Client: The target is a PRC-barrel domain-containing protein, and the site mixes exposed hydrophobic side chains with acidic and basic ones. How does a nanobody cover the greasy parts without stranding a charge?

Target sequence: MTDFMADSRNDLIASDRVEGTDVYNREGEHLGKIDNFMVEKRSGQVRYAVLSFGGFLGIGNDHYPLPWSVLTYDTDKGGYVIDLDKDVLDNAPRYAADARPDYDEAYGRNVYQYYGVVYPW

Starting nanobody: QVQLQESGGGLVQAGGSLRLSCAAAGRSISTYDMGWFRQAPGKEREFVGTMYSALGSTYYADSVKGRFIISRDNAKNTVYLQMNSLKPEDTAVYYCAAYKFSLSTLEEYYYWGQGTQVTVSS

The predicted pose of the binder on its target:
């Protein structure tokens, strides 16, 4: 593959490659998978990836809304790497998979503020 | 390192309300997911509900949804379970639990209280 294959496919990923993709930390440890992503209805912009990981005392699954910019795709692993310190997710905003909150402006500002990412709305 | 002590249990008539408290000592609960479980005589312990540490999202078992409300007061290091519209089937020992998973160590940290009896008469 040449360095100058600068077509739209080099900058794009199919949605089914995002959903169900494994997620790792910087040390290569498997954390969970992308359950889905939240797309702005009018613009088509992806605002969040939703990591599925854990659960309260092993009950259910927890969903972690992540700003897209904290993920980097790693072709060698075939998945995403969270470009964050290991303990950041320990206190991160999360919810039970069966009790998804409204992703309104107040929620979004709190999530983005936690990760130190500029809120785009 | 976290000691949990439930209180507020007792006898109440069906349709009544009761508020349980879970006071924590030893460490702040602000970073812990806090939850309630219950165990009726001869039955397995069952999940009642949880409040997540960040942003305070909650999740309830279907059997109590809409009747029970979890809240916390970080200044008092205390979690509450407000139980409304109580039914005889809510009779159980209620346990408070604190839970945290550390990605740094890949270990679970969990603590249980000793329980408080709630009895709902018909």
């Amino acid at each position: 593959m040449t360095d100058f294959m600068a077509d739209s496919r080099n900058d794009l990923i199919a949605s089914d490659r995002v959903e169900g993709t494994d997620v790792y930390n910087r040390e290569g440890e498997h954390l969970g998978k992308i359950d889905n992503f939240m797309v702005e209805k009018r613009s088509g912009q992806v605002r969040y990836a939703v990591l599925s990981f854990g659960g309260f005392l092993g009950i259910g699954n927890d969903h972690y809304p992540l700003p897209w910019s904290v993920l980097t795709y790693d072709t060698d692993k075939g998945g995403y790497v969270i470009d964050l310190d290991k303990d950041v997710l320990d206190n991160a905003p999360r919810y039970a998979a069966d009790a998804r909150p409204d992703y309104d402006e107040a929620y979004g500002r709190n999530v983005y503020q936690y990760y130190g990412v500029v809120y785009p709305w | 390192q976290v000691q949990l002590q439930e209180s507020g249990g007792g006898l109440v008539q069906a349709g009544g309300s009761l508020r349980l408290s879970c006071a924590a000592a030893g460490r702040s609960i602000s970073t812990y997911d806090m939850g309630w479980f219950r165990q009726a005589p001869g039955k397995e312990r069952e999940f009642v509900g949880t409040m997540y540490s960040a942003l305070g999202s909650t999740y309830y078992a279907d059997s109590v949804k809409g009747r029970f409300i979890i809240s916390r007061d970080n200044a008092k290091n205390t979690v509450y379970l407000q139980m409304n519209s109580l039914k005889p089937e809510d009779t159980a020992v209620y346990y408070c639990a604190a839970y945290k998973f550390s990605l740094s160590t890949l270990e679970e940290y969990y603590y249980w209280g000793q329980g408080t009896q709630v009895t709902v008469s018909s």

Consultant: We can follow that mutation by mutation, comparing each variant with the parent, the best design so far. All structures and outcomes here are computed, with no experiment behind them. Numbering is sequential along each chain, not by an antibody scheme.

Client: Does glutamate in place of Leu55, in the binder's CDR2, impair binding?

Consultant: Yes, predicted binding is severely impaired. Leucine rests against the target's Pro93, Tyr107 and Asn110, while the variant finds no reliable pose. This largely nonpolar patch probably cannot compensate a charge for losing its water.

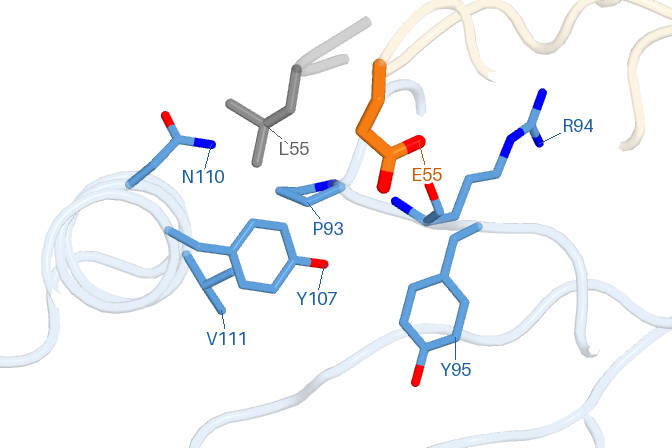
Glutamate in place of Leu55 near the target's Pro93, Tyr107 and Asn110, with the old side chain gray, the new orange and target residues blue. Here and below, any dashes link polar atoms that lie close in one sampled model; the text counts only contacts that most of the models share.

Client: Is arginine in place of Ser104, in CDR3, worth it?

Consultant: Probably not; binding is predicted to fall. Serine only grazes the target's Lys86, Asp87 and Asp90, and with arginine the placement becomes uncertain. Despite the nearby acids, it may be too bulky.

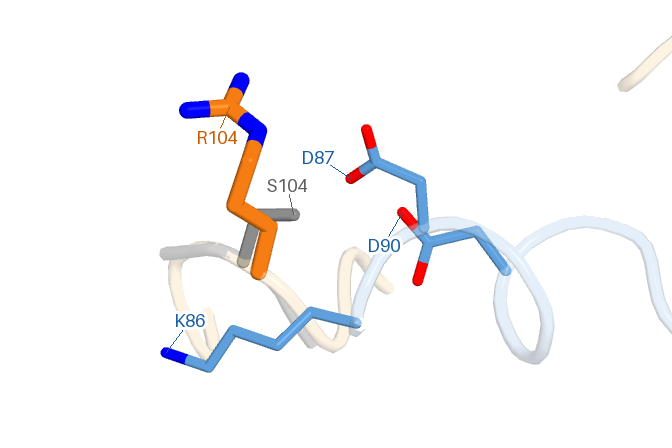
Arginine in place of Ser104, beside the target's Lys86, Asp87 and Asp90.

Client: Is arginine in place of CDR3's Tyr99 an improvement or a regression?

Consultant: A predicted improvement, so it enters the parent. Tyrosine lies against the target's Phe56 and Leu57. Arginine keeps Phe56 and forms a salt bridge with the target's Asp62, which seems to outweigh approaching the target's positive Arg94. The binder's Asp33 also no longer sits close to Asp62.

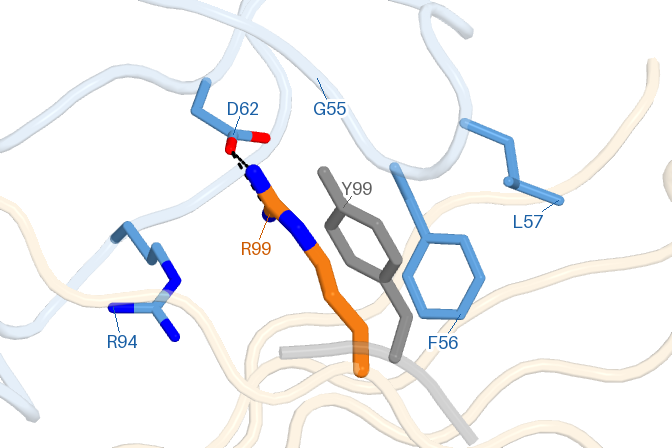
Arginine in place of Tyr99, with the target's Phe56, Leu57, Asp62 and Arg94.

Client: Does arginine in place of Ser102, in the same loop, hurt?

Consultant: No, it improves modelled binding and is carried forward. Serine's hydrogen bond to the target's Asp90 gives way to packing against it, while the backbone at binder residues 103 and 104 gains hydrogen bonds to Asp90. No salt bridge appears, so better seating of the loop may be the benefit.

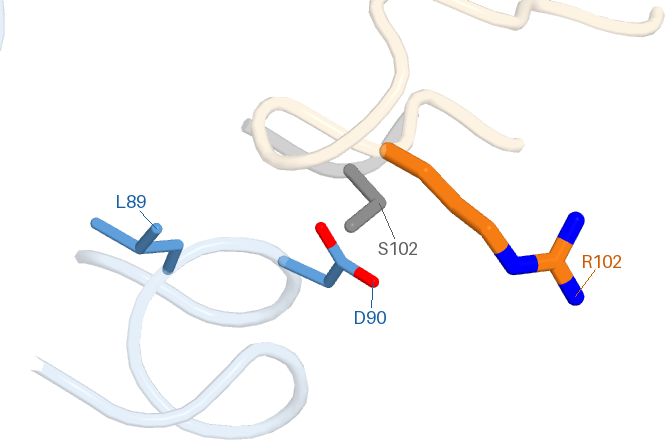
Arginine in place of Ser102, by the target's Leu89 and Asp90.

Client: Would serine in place of the binder's Arg99 pay off?

Consultant: Probably not; a large drop in binding is predicted. Serine touches the target's Phe56 and Leu57 but forfeits the Asp62 salt bridge, and the binder's Ala97 and Tyr110 lose Phe56. That supports a role for arginine's reach and charge.

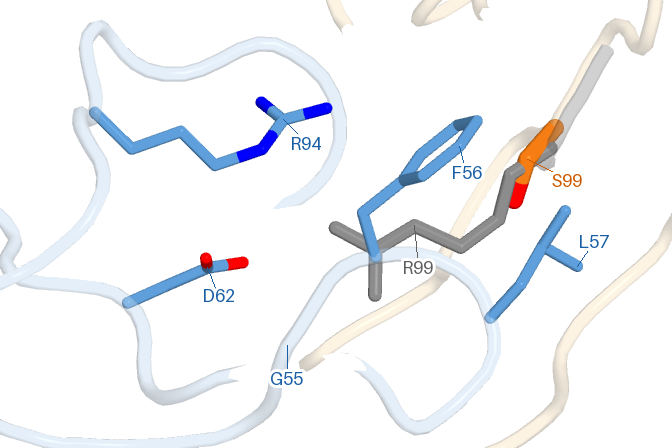
Serine in place of Arg99, with the target's Phe56, Leu57 and Asp62.

Client: Is asparagine in place of the binder's Leu55 a step forward or back?

Consultant: A long step back in predicted binding. Leucine's packing against the target's Pro93, Tyr107 and Asn110 dwindles to a brush with Arg94 and Tyr107. Even an uncharged polar group seems a poor match here.

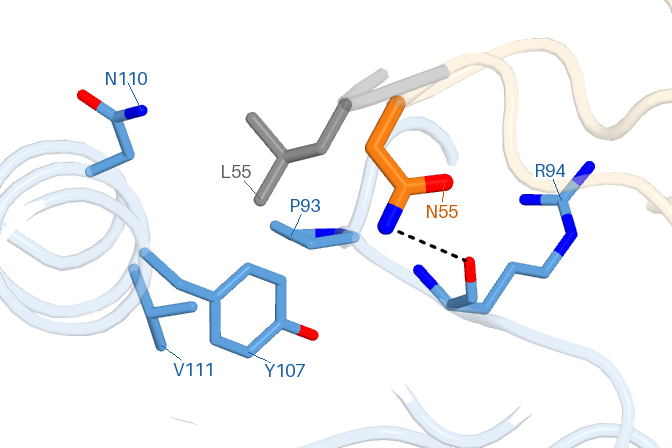
Asparagine in place of Leu55, near the target's Pro93, Arg94 and Tyr107.

Client: Does lysine in place of Gly35, in CDR1, weaken binding?

Consultant: Yes, drastically, by the prediction. Glycine just reaches the target's Phe56, and the lysine variant has no convincing pose. A long, charged side chain probably takes space that the ring needs.

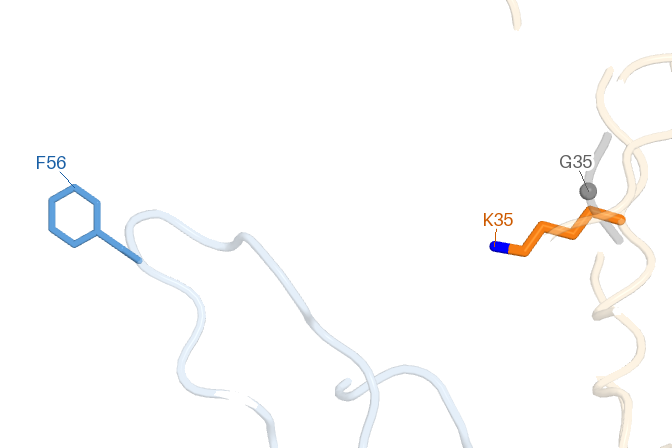
Lysine in place of Gly35, beside the target's Phe56.

Client: Is threonine in place of the binder's Ser104 worthwhile?

Consultant: Probably not; weaker binding is expected. Threonine retains serine's hydrogen bonds to the target's Asp90 and its contact with Lys86 and Leu89, and adds packing on Asp90. The contacts don't explain the decline, though the extra methyl may crowd the loop.

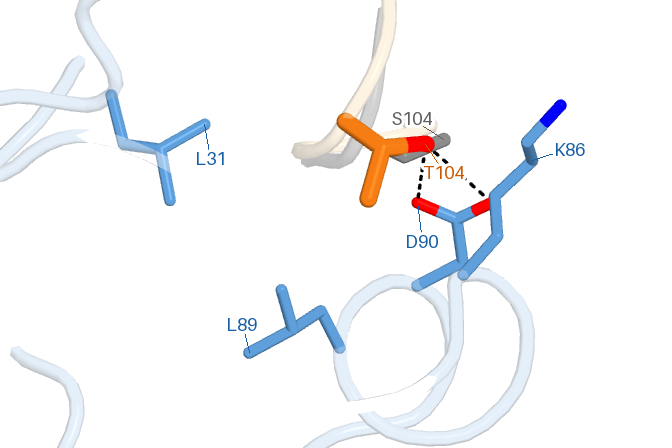
Threonine in place of Ser104, among the target's Lys86, Leu89 and Asp90.

Client: How does aspartate in place of CDR2's Tyr52 compare with the parent?

Consultant: It is a major predicted regression. Tyrosine hydrogen-bonds to the target's Asp62 and lies along Arg94, Tyr95 and Ala96, whereas aspartate hardly reaches Arg94. It is likely too short, and its charge is a poor partner for Asp62.

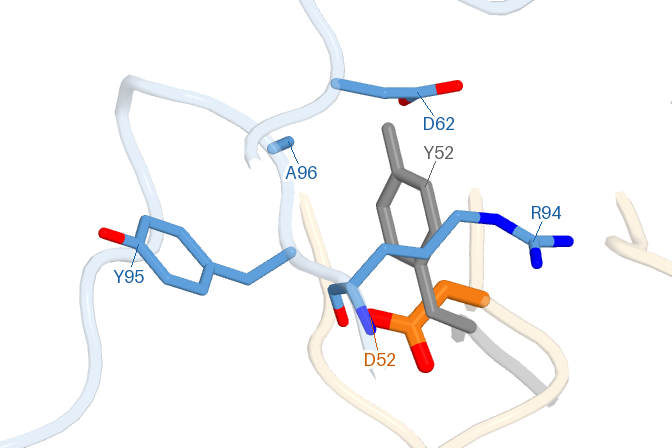
Aspartate in place of Tyr52, with the target's Asp62, Arg94, Tyr95 and Ala96.

Client: Does asparagine in place of CDR3's Leu103 impair binding?

Consultant: Yes, modelled binding suffers. Leucine nestles against the target's Tyr64 and Leu89. Asparagine keeps the backbone bond to Asp90 but turns to the target's Lys86, hydrogen-bonding to its backbone. That apparently cannot repay the lost hydrophobic contact and the loosening of binder residues 102 and 104.

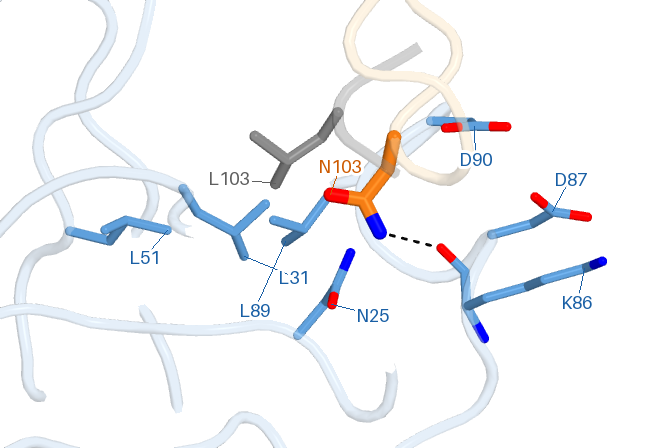
Asparagine in place of Leu103, near the target's Lys86, Leu89 and Asp90.

Client: And histidine in place of Leu106, further along CDR3: worth it?

Consultant: Probably, yes. A gain in binding is predicted, and it joins the parent. Leucine contacts the target's Phe53; histidine keeps that, adds Leu31, and hydrogen-bonds to the backbone of the target's His30 and Leu31. A polar ring seems suited to this boundary between nonpolar side chains and exposed backbone.

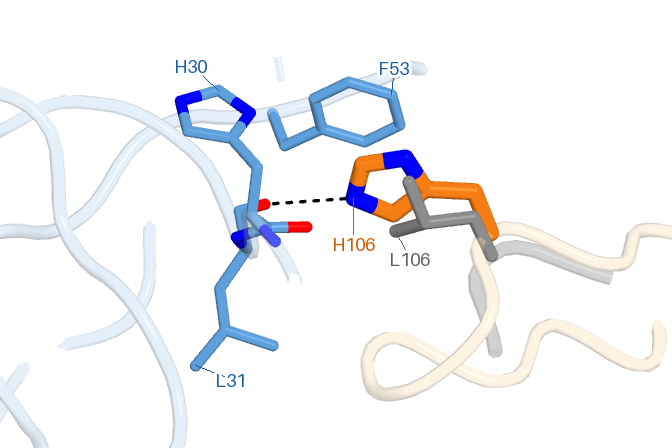
Histidine in place of Leu106, with the target's His30, Leu31 and Phe53.

Client: Is lysine in place of CDR1's Asp33 better or worse?

Consultant: Far worse for predicted binding. Aspartate touches the target's Phe56 and forms a salt bridge with Arg94, while the variant settles into no trustworthy pose. Reversing the charge likely sets lysine against both Arg94 and the binder's own Arg99.

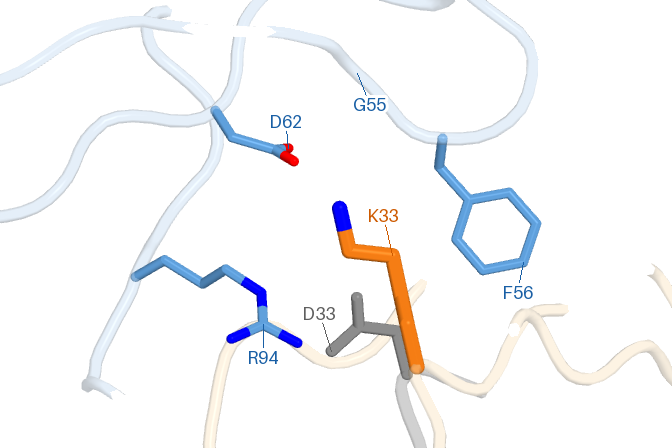
Lysine in place of Asp33, laid onto the parent's pose near the target's Phe56, Asp62 and Arg94.

Client: Does tyrosine in place of the binder's Arg102 cost anything?

Consultant: No; predicted binding is left about intact, and the parent stays. Both side chains lean on the target's Asp90, suggesting that packing matters more here than positive charge.

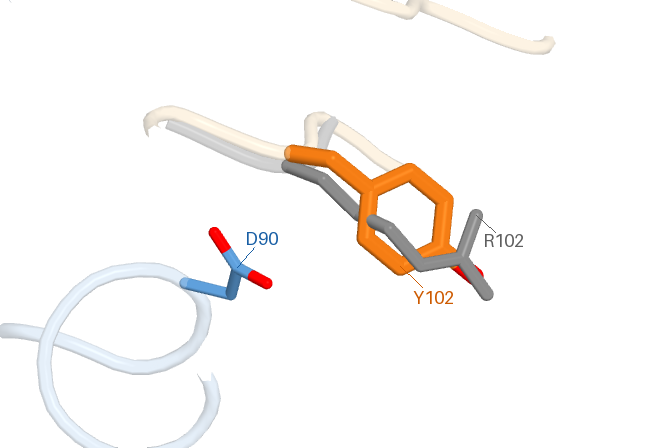
Tyrosine in place of Arg102, against the target's Asp90.

Client: Is glycine in place of the binder's Ser104 worth making?

Consultant: Not for binding; no real change is expected, so serine remains. Glycine gives up the side-chain hydrogen bond to the target's Asp90 and the contact with Lys86, but keeps the backbone bond to Asp90. Smallness seems to count more than the hydroxyl.

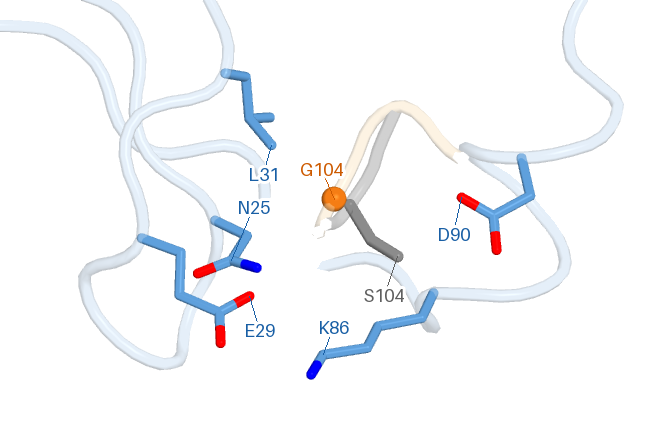
Glycine in place of Ser104, near the target's Lys86 and Asp90.

Client: Is phenylalanine in place of the binder's Leu55 an improvement or a regression?

Consultant: A predicted improvement, and it is kept. The ring preserves leucine's contacts with the target's Pro93, Tyr107 and Asn110 and extends to Val111, while the binder's Ser57 gains a hydrogen bond to the Arg94 backbone. A larger hydrophobe appears to fill this patch better.

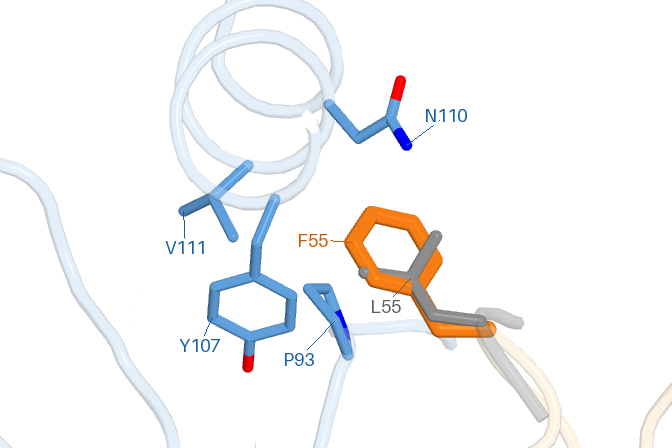
Phenylalanine in place of Leu55, with the target's Pro93, Tyr107, Asn110 and Val111.

Client: Does arginine in place of CDR3's Phe101 impair binding?

Consultant: Yes, heavily, according to the prediction. Like phenylalanine, arginine lies against the target's Phe53, and it adds a salt bridge to Asp62 and hydrogen bonds to Tyr64 and the Gly54 backbone. Those gains don't explain the result. It may compete with the binder's Arg99, which loses its hydrogen bond to the target's Gly55 backbone.

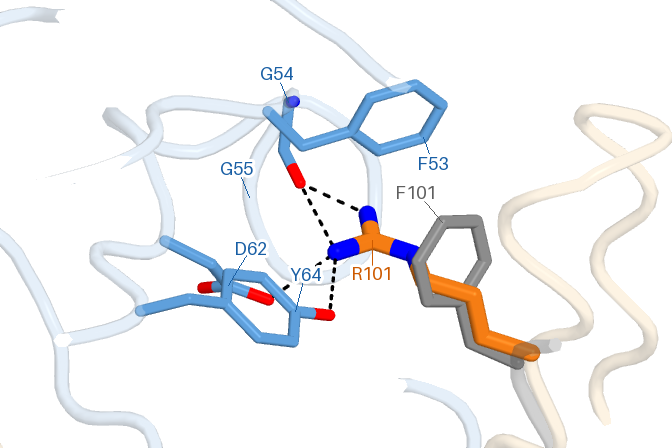
Arginine in place of Phe101, among the target's Phe53, Gly54, Asp62 and Tyr64.

Client: Which design comes out best overall?

Consultant: The parent carrying Phe55, Arg99, Arg102 and His106. It is predicted to bind far better than the start, with a confidently modelled interface.

Its sequence: QVQLQESGGGLVQAGGSLRLSCAAAGRSISTYDMGWFRQAPGKEREFVGTMYSAFGSTYYADSVKGRFIISRDNAKNTVYLQMNSLKPEDTAVYYCAARKFRLSTHEEYYYWGQGTQVTVSS

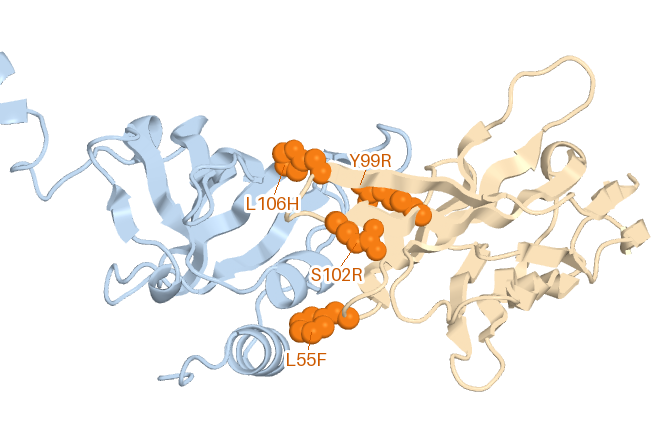
The final complex, with the target pale blue, the binder pale orange and side chains that differ from the start as orange spheres.

Client: So what does this target want from a binder?

Consultant: The predictions favor hydrophobic side chains at binder positions 55, 101 and 103, facing the target's Pro93 patch, Phe53 and Leu89 respectively. They favor paired charges, binder Asp33 with target Arg94 and binder Arg99 with target Asp62, with the binder's Tyr52 alongside. Framework residues Phe37, Phe47 and Trp112, untested in these rounds, help cover the target's loop from Phe56 to Ile59.

On the binder, position 106 does well with a ring that can hydrogen-bond, 102 with arginine or tyrosine, and 104 with serine or glycine. Avoid lysine at 33 or 35, added bulk at 104, a short acid at 52, and swapping the hydrophobic anchors for polar groups, even ones that make new hydrogen bonds.